Designing a minibinder against the mitochondrial ribosomal protein uS8m

The target was uS8m, a protein of the small mitochondrial ribosomal subunit, from the leotiomyceta fungi. Its site combined helical, strand and loop surfaces, and the starting design was a minibinder of 69 residues.

Target sequence: MSLVHLANTCSHLQNASRARLGLTSIPDTKFHLGLMLALQNGGFISTVVRGGPEPPPPHKLLSHPSSSDPSHPIEPVTRHNISSRRLWLGLKYWESEPVLSRMSLVSKPTRRIWMDVSGLQKVVLGKTSGYVKGLTRTGECMYVSTDRGIMEARECVERKLGGMLICRVR

Starting design: GMKPRKISLLPISMFKNEEEFVKYMKVLFEKMKKGEIEVSKKEVEKKIEEFEKEFGVELKEIRELYKEQ

Backbone model:
């Protein structure tokens, strides 16, 4: 799992939203895919698809990134295209404002922050746990990497899972 | 059964013309019927209205297909 790309992704998504882009892309990694699917489920982005360096046509942006779909076939990974593979992300806007407006790391490549269920419960209630400030803003979410996948902190508490804190989004 | 993936629709600026939007919406309705994706009815209705207003067209075929949903 590489957090180096996540710092760039946070800045990139914030910039793309500020510029009111409809579609943007990030490097296609398993970690990014898991996180973007979690953001999609949380309502922060509209779509997540795999592709190459060129944006897919709109009708191909409806396919699941993990499935084989004749209308949007997944390009095979080769040693010639591995660095050029992209996740294409549809951005969302509500009343002309970005739904995803801020995205910031909690864990960094050199400092991984792990939290158990009791700590996460404090965070979702708006309380500080360790060095991590609680979720005090309306609509703010925390994403956590657990043994059962990447999910929002409230879901972690409900399912009694701890894990590595990835990012805060609002 | 499989749980549909919740999505939101692309902004109108992503579509070059009516043909591209119609193709997108047809694929959308097909995947909704198959239970692969889920979009709120309110968002679908609003997107159709937004496209018609922006491009000055009437999307009769899409509105008929929507009624069948």
């Amino acid at each position: 799992m590489s957090l180096v790309h996540l710092a760039n992704t946070c800045s990139h998504l914030q910039n793309a939203s500020r510029a009111r882009l409809g579609l943007t892309s990030i490097p296609d990694t398993k970690f990014h895919l898991g996180l973007m699917l979690a953001l999609q489920n949380g309502g922060f982005i509209s779509t997540v698809v795999r592709g190459g360096p060129e944006p897919p046509p709109p009708h191909k942006l409806l396919s699941h990134p993990s499935s084989s779909d004749p209308s949007h076939p997944i390009e095979p990974v080769t040693r010639h295209n591995i660095s050029s593979r992209r996740l294409w992300l549809g951005l969302k806007y509500w009343e002309s404002e970005p739904v995803l407006s801020r995205m910031s790391l909690v864990s960094k490549p050199t400092r991984r922050i792990w939290m158990d269920v009791s700590g996460l419960q404090k965070v979702v209630l708006g309380k500080t746990s360790g060095y991590v400030k609680g979720l005090t803003r309306t609509g703010e979410c925390m994403y956590v990497s657990t043994d059962r996948g990447i999910m929002e902190a409230r879901e972690c508490v409900e399912r009694k899972l701890g894990g590595m804190l990835i990012c805060r989004v609002r | 059964g499989m749980k549909p993936r919740k999505i939101s629709l692309l902004p109108i600026s992503m579509f070059k013309n009516e043909e591209e939007f119609v193709k997108y919406m047809k694929v959308l309705f097909e995947k909704m019927k198959k239970g692969e994706i889920e979009v709120s009815k309110k968002e679908v209705e609003k997107k159709i209205e937004e496209f018609e207003k922006e491009f000055g067209v009437e999307l009769k075929e899409i509105r008929e297909l929507y009624k069948e949903q």

The binder's N-terminal loop ran past the target's Gln40, Ser46, Lys92 and Gly22, while its first helix lay against the target's Pro58, His59 and Leu62. All structures and outcomes described here were computed by a structural model, and remain plausible but untested predictions. Each trial mutated the working design, the best binder up to that point, and was compared with it.

The first trial combined V27Q and K31Q in the first helix. The binder's Val27 and Lys31 both rested on the target's Leu62, and Lys31 also formed a salt bridge with the target's Asp69. The pair was predicted to impair binding severely, and was dropped. The model found no convincing placement for the binder. Putting polar amides around a leucine and removing a charge pair could each have been costly, but the two effects could not be separated.

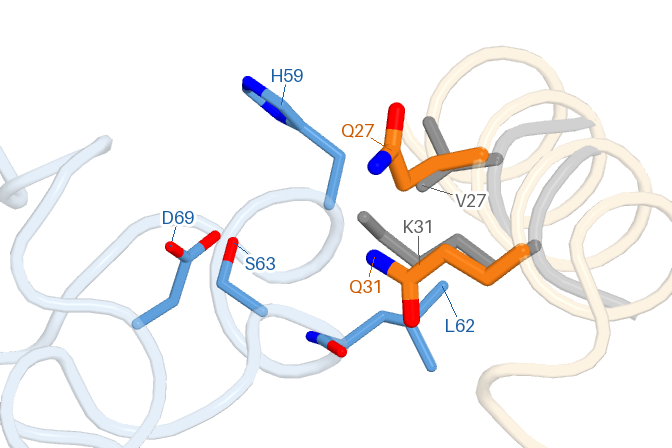
V27Q and K31Q near the target's His59, Leu62 and Asp69, with old side chains in gray, new ones in orange and target residues in blue. Here and below, any dashes link polar atoms that lie close in one sampled model; the text counts only contacts that most of the models share.

The second trial was R5F, in the N-terminal loop. Arg5 had lain against the target's Gln40 and His64 and hydrogen-bonded to the backbone of its Leu62 and Ser63. The modelled interface improved, and Phe5 entered the working design. The ring touched the target's Leu37, Gln40, Ser63, His64 and Pro65. Elsewhere, the binder's Lys6 backbone gained a hydrogen bond to Gln40, its Ile7 reached Leu62 and its Lys31 bonded to the Leu62 backbone, although its Tyr24 lost touch with His59. Removing a long, charged side chain may have let the loop settle more closely.

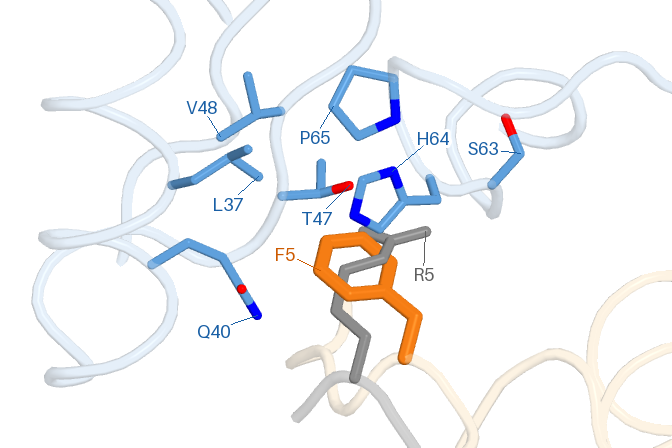
R5F among the target's Leu37, Gln40, Ser63, His64 and Pro65.

In the third trial, K23L replaced a lysine of the first helix that leaned on the target's His59. This variant was predicted to bind more tightly and was carried forward. The new leucine met the same histidine, so the gain probably lay in the character of that contact: leucine offers the ring a compact nonpolar surface and has less flexibility to lose on binding.

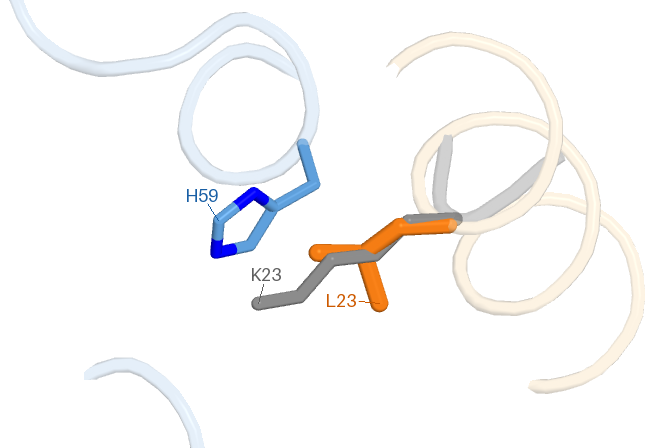
K23L beside the target's His59.

The fourth trial, I7E, changed a loop isoleucine that contacted the target's Thr47 and Leu62. It was predicted to destabilize the complex greatly, and Ile7 stayed. No reliable bound arrangement emerged. A carboxylate is expensive to strip of water, and a spot against a leucine probably offered little in return.

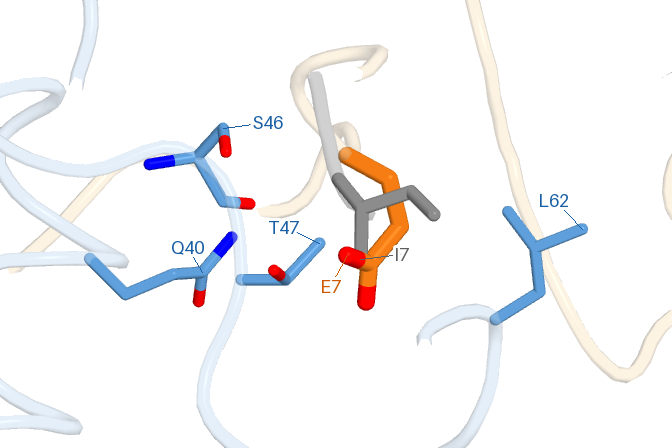
I7E laid onto the earlier design's pose, near the target's Thr47 and Leu62.

The fifth trial made K34S in the first helix, where Lys34 had no consistent contact with the target. Predicted binding was essentially unchanged, so the lysine was retained. Serine found no steady partner either, as one would expect of a position outside the interface.

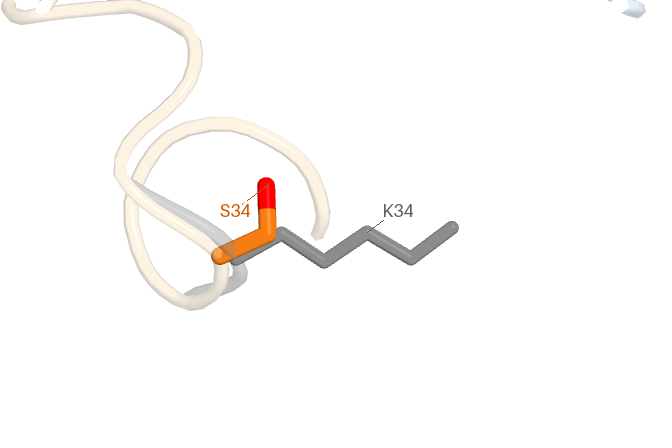
K34S, with no target residue close enough to be drawn.

The sixth trial paired Y24I with L28Q, one helical turn apart. Tyr24 covered the target's Pro58 and Leu62, and Leu28 also pressed on Leu62. The modelled interface deteriorated sharply, and neither mutation was kept. The binder could no longer be placed with confidence. Losing the broad aromatic ring, making its neighbour polar, or both may have broken up the nonpolar face over Leu62.

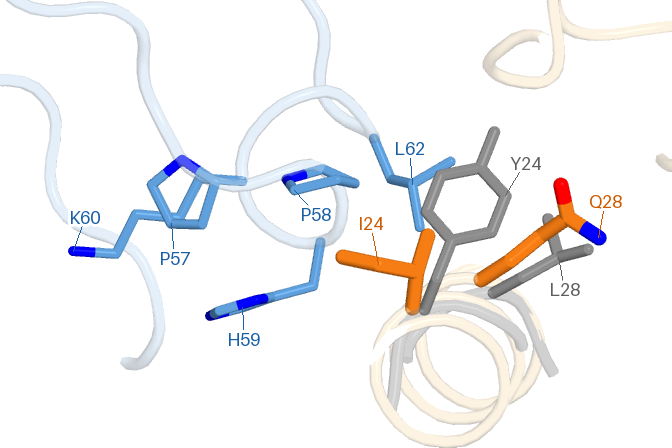
Y24I and L28Q laid onto the earlier design's pose, near the target's Pro58, His59 and Leu62.

The seventh trial returned to the loop with P11N, at a proline that sat against the target's Gly22. The mutation was predicted to stabilize the complex and joined the working design. Asn11 only grazed the target's Leu91 and Tyr93, too little to explain the gain. Perhaps releasing proline's backbone constraint allowed the loop a better path.

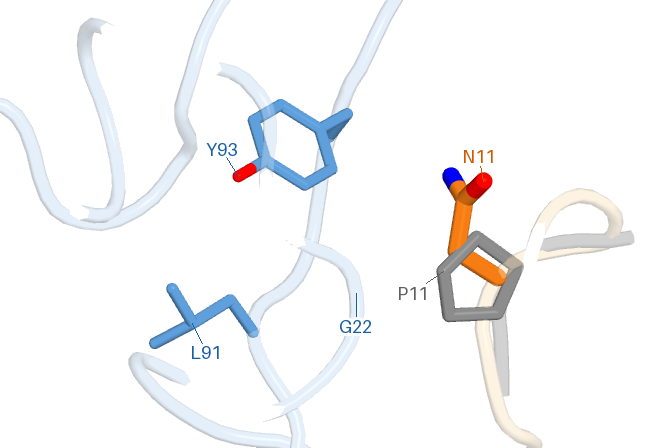
P11N near the target's Gly22, Leu91 and Tyr93.

The eighth trial was S13N, two residues further along, where Ser13 just brushed the target's Gly22. The model predicted no appreciable difference in binding, and the working design stayed as it was. Asn13 made a hydrogen bond to the backbone of the target's Arg20, but the salt bridge between the binder's Lys31 and the target's Asp69 disappeared. The two may have offset each other, or the new bond may simply have been worth little.

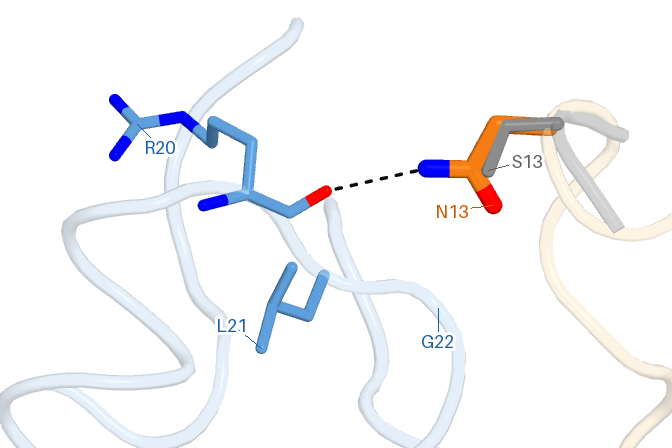
S13N beside the target's Arg20, Leu21 and Gly22.

The ninth trial combined S13N with E20V. The binder's Ser13 still lay lightly against Gly22, and its Glu20, in the first helix, rested on the target's Pro58. Together the mutations were predicted to improve binding, and both were adopted. Asn13 again bonded to the target's Arg20 backbone, while Val20 took over the contact with Pro58. Since S13N alone had been neutral, the gain probably came from E20V, either by itself or in concert with the asparagine. Valine is a more natural partner than a charged glutamate for a proline's hydrocarbon ring.

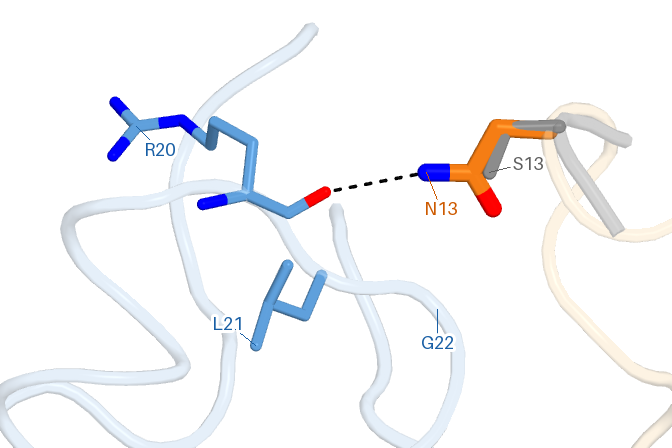
S13N, one of this trial's two mutations, with the target's Arg20, Leu21 and Gly22.

The tenth trial, F5Y, added a hydroxyl to the ring that contacted the target's Leu37, Gln40, Ser63, His64 and Pro65. The modelled interface was about as good as before, and Phe5 remained. Tyr5 gave up Leu37, kept the other contacts and hydrogen-bonded to the target's Thr47 and the backbone of its Val48. Such bonds replace ones that the groups would otherwise make with water, which may be why they brought no net benefit.

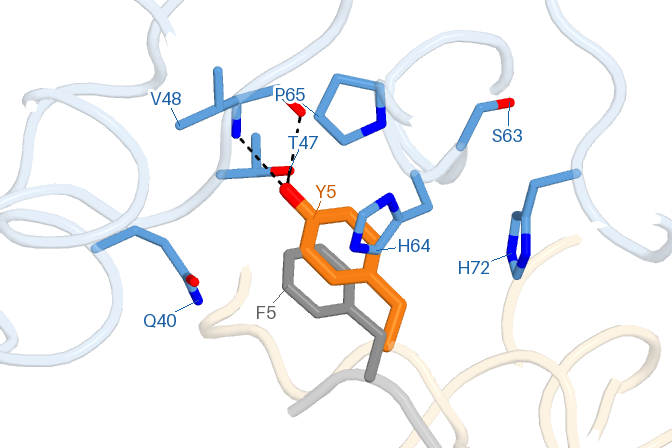
F5Y among the target's Gln40, Thr47, Val48, His64 and Pro65.

The eleventh trial introduced I7Y and N11M into the loop. At this stage Ile7 touched the target's Leu62, and Asn11 lay against its Tyr93. The variant was predicted to bind far more weakly and was set aside. It had no dependable docked position. Tyrosine may have been too bulky for the isoleucine's place, or methionine may have disturbed the loop, and the trial could not distinguish these possibilities.

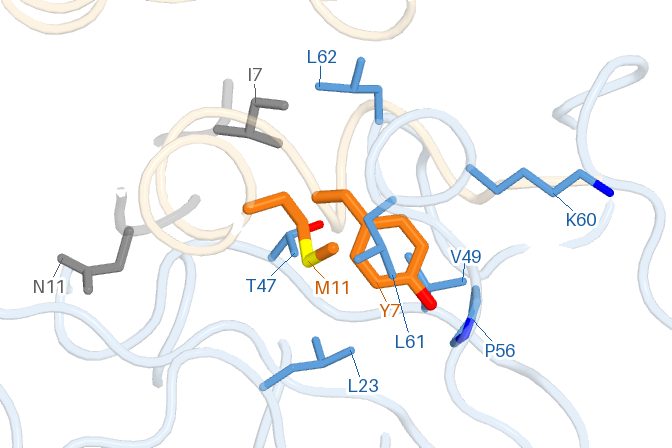
I7Y and N11M laid onto the earlier design's pose, with the target's Leu23, Thr47, Leu61 and Leu62 among the residues drawn.

In the twelfth trial, F5N put a small amide in place of the ring lying between the target's Leu37, Gln40 and Ser63 to Pro65. Predicted binding held about level, and the working design kept phenylalanine. Asn5 hydrogen-bonded to Gln40 and touched His64, and a close approach of like charges, between the binder's Glu36 and the target's Asp69, went away. An aromatic ring was therefore not essential in the model. With phenylalanine, tyrosine and asparagine performing alike, the earlier gain here may have owed most to removing arginine.

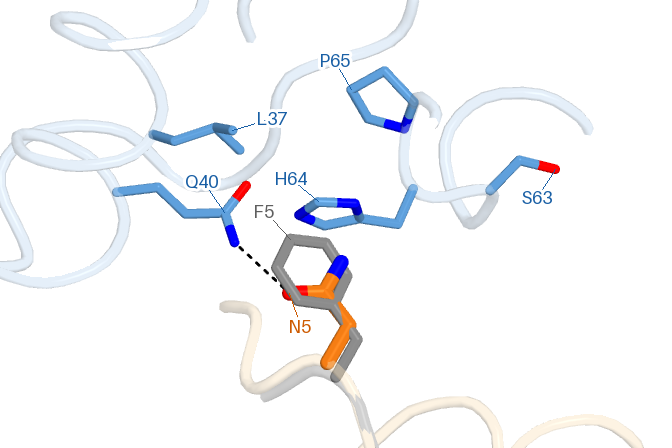
F5N near the target's Gln40, Ser63 and His64.

The thirteenth trial was K31R. Lys31 lay on the target's Leu62, hydrogen-bonded to its backbone and paired with the target's Asp69. The predicted stability of the complex hardly shifted, so lysine was left in place. Arg31 preserved all these interactions, added contacts with the target's Ser63 and His72, and hydrogen-bonded to that histidine. Apparently either long, positive side chain could do the job, and the extra contacts counted for little.

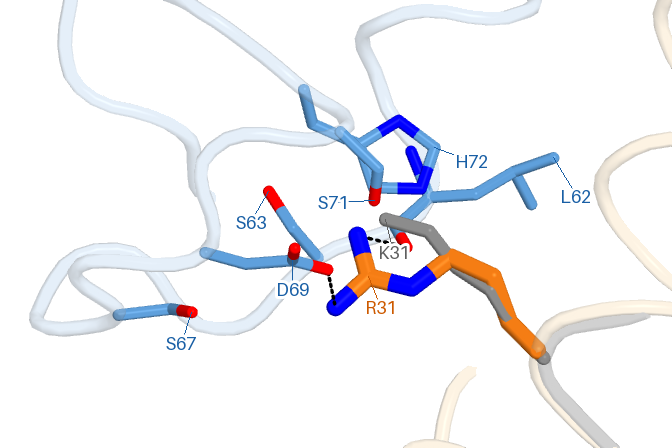
K31R with the target's Leu62, Ser63, Asp69 and His72.

The fourteenth trial, N13G, removed the loop side chain that bonded to the backbone of the target's Arg20. Binding was predicted to be much impaired, and Asn13 was retained. The model could not settle on a bound structure. Loss of that bond alone seemed an inadequate explanation, since serine had earlier done as well without it. Glycine's extra backbone freedom may have loosened the loop.

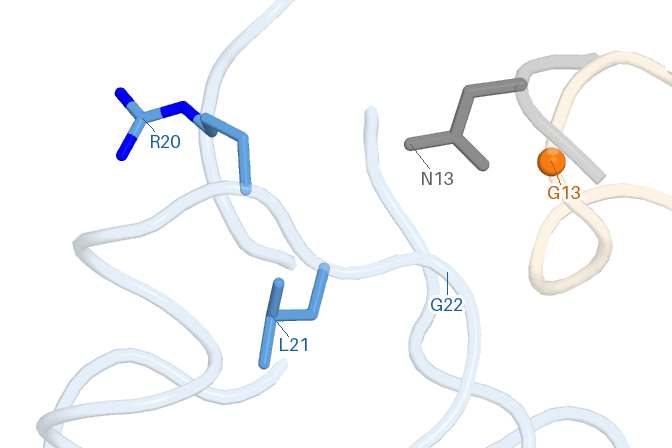
N13G laid onto the earlier design's pose, beside the target's Arg20, Leu21 and Gly22.

The fifteenth trial combined L9M in the loop with Y24L in the first helix. Leu9 made only a glancing contact with the target's Ser46, whereas Tyr24 spanned its Pro58 and Leu62. The modelled interface deteriorated badly, and both mutations were discarded. No trustworthy complex was obtained. This was another setback involving an aliphatic residue at position 24, which suggested that the ring mattered, but each time a second mutation could have been responsible.

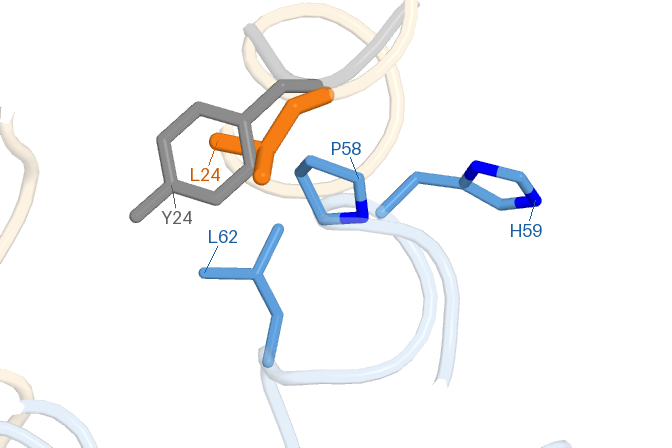
Y24L, one of this trial's two mutations, laid onto the earlier design's pose near the target's Pro58, His59 and Leu62.

The sixteenth trial was N13V, again replacing the asparagine bonded to the target's Arg20 backbone. The complex was predicted to be strongly destabilized, and the working design was unchanged. Here too the binder's position was uncertain. Valine's branched, nonpolar side chain cannot hydrogen-bond and favors different backbone angles. Taken with serine, asparagine and glycine, this suggested that the loop needed a small polar residue here to hold its shape.

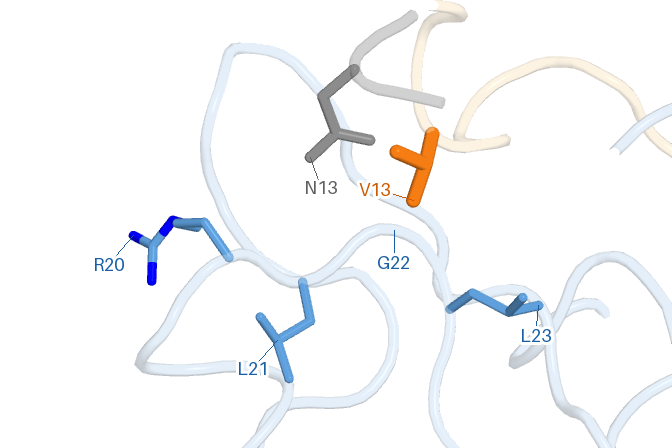
N13V laid onto the earlier design's pose, near the target's Arg20, Gly22 and Leu23.

The best design overall was the one from the ninth trial, carrying R5F, P11N, S13N, E20V and K23L. It was predicted to bind far more tightly than the starting design, and its interface was modelled with confidence.

Final design: GMKPFKISLLNINMFKNEEVFVLYMKVLFEKMKKGEIEVSKKEVEKKIEEFEKEFGVELKEIRELYKEQ

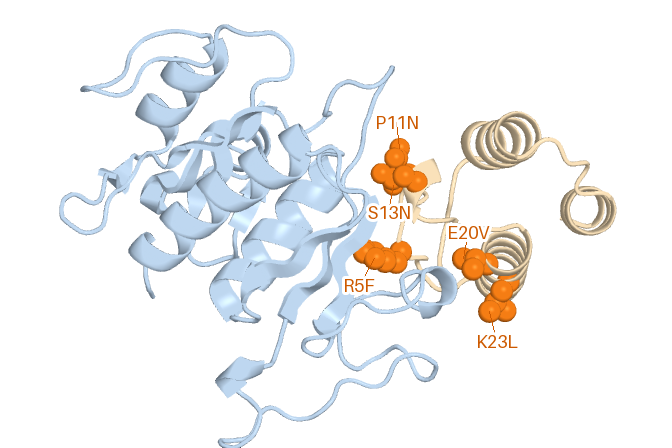
The final complex, with the target in pale blue, the binder in pale orange and the side chains that differ from the start as orange spheres.

For this target, the predictions favored a largely nonpolar cover over Pro58, His59 and Leu62. The binder supplied it with Val20 and Phe15 on Pro58, Leu23 on His59, Tyr24 across Pro58 and Leu62, and Ile7, Val27, Leu28 and Ile37 around Leu62. At the edge, lysine or arginine at binder position 31 served to meet the target's Asp69. Along the binder's loop, the predictions favored an uncharged residue over arginine at position 5, asparagine over proline at 11, and a small polar side chain at 13. The binder's Ser8, bonded to the target's Ser46 and Lys92, its Leu10 on Pro58 and Leu61, and its Met14 on Gly22 and Leu23 also contributed contacts, though none was varied.

The clearest things to avoid, in the model, were glutamate at binder position 7 and glycine or valine at 13. Paired mutations also warned, less specifically, against polar residues at 27 and 28, loss of the charge at 31, a bulky ring at 7 and replacement of Tyr24. Additional hydrogen bonds did not by themselves improve predicted binding, and the gains more often came with exchanging a charged side chain for a nonpolar one at an existing contact.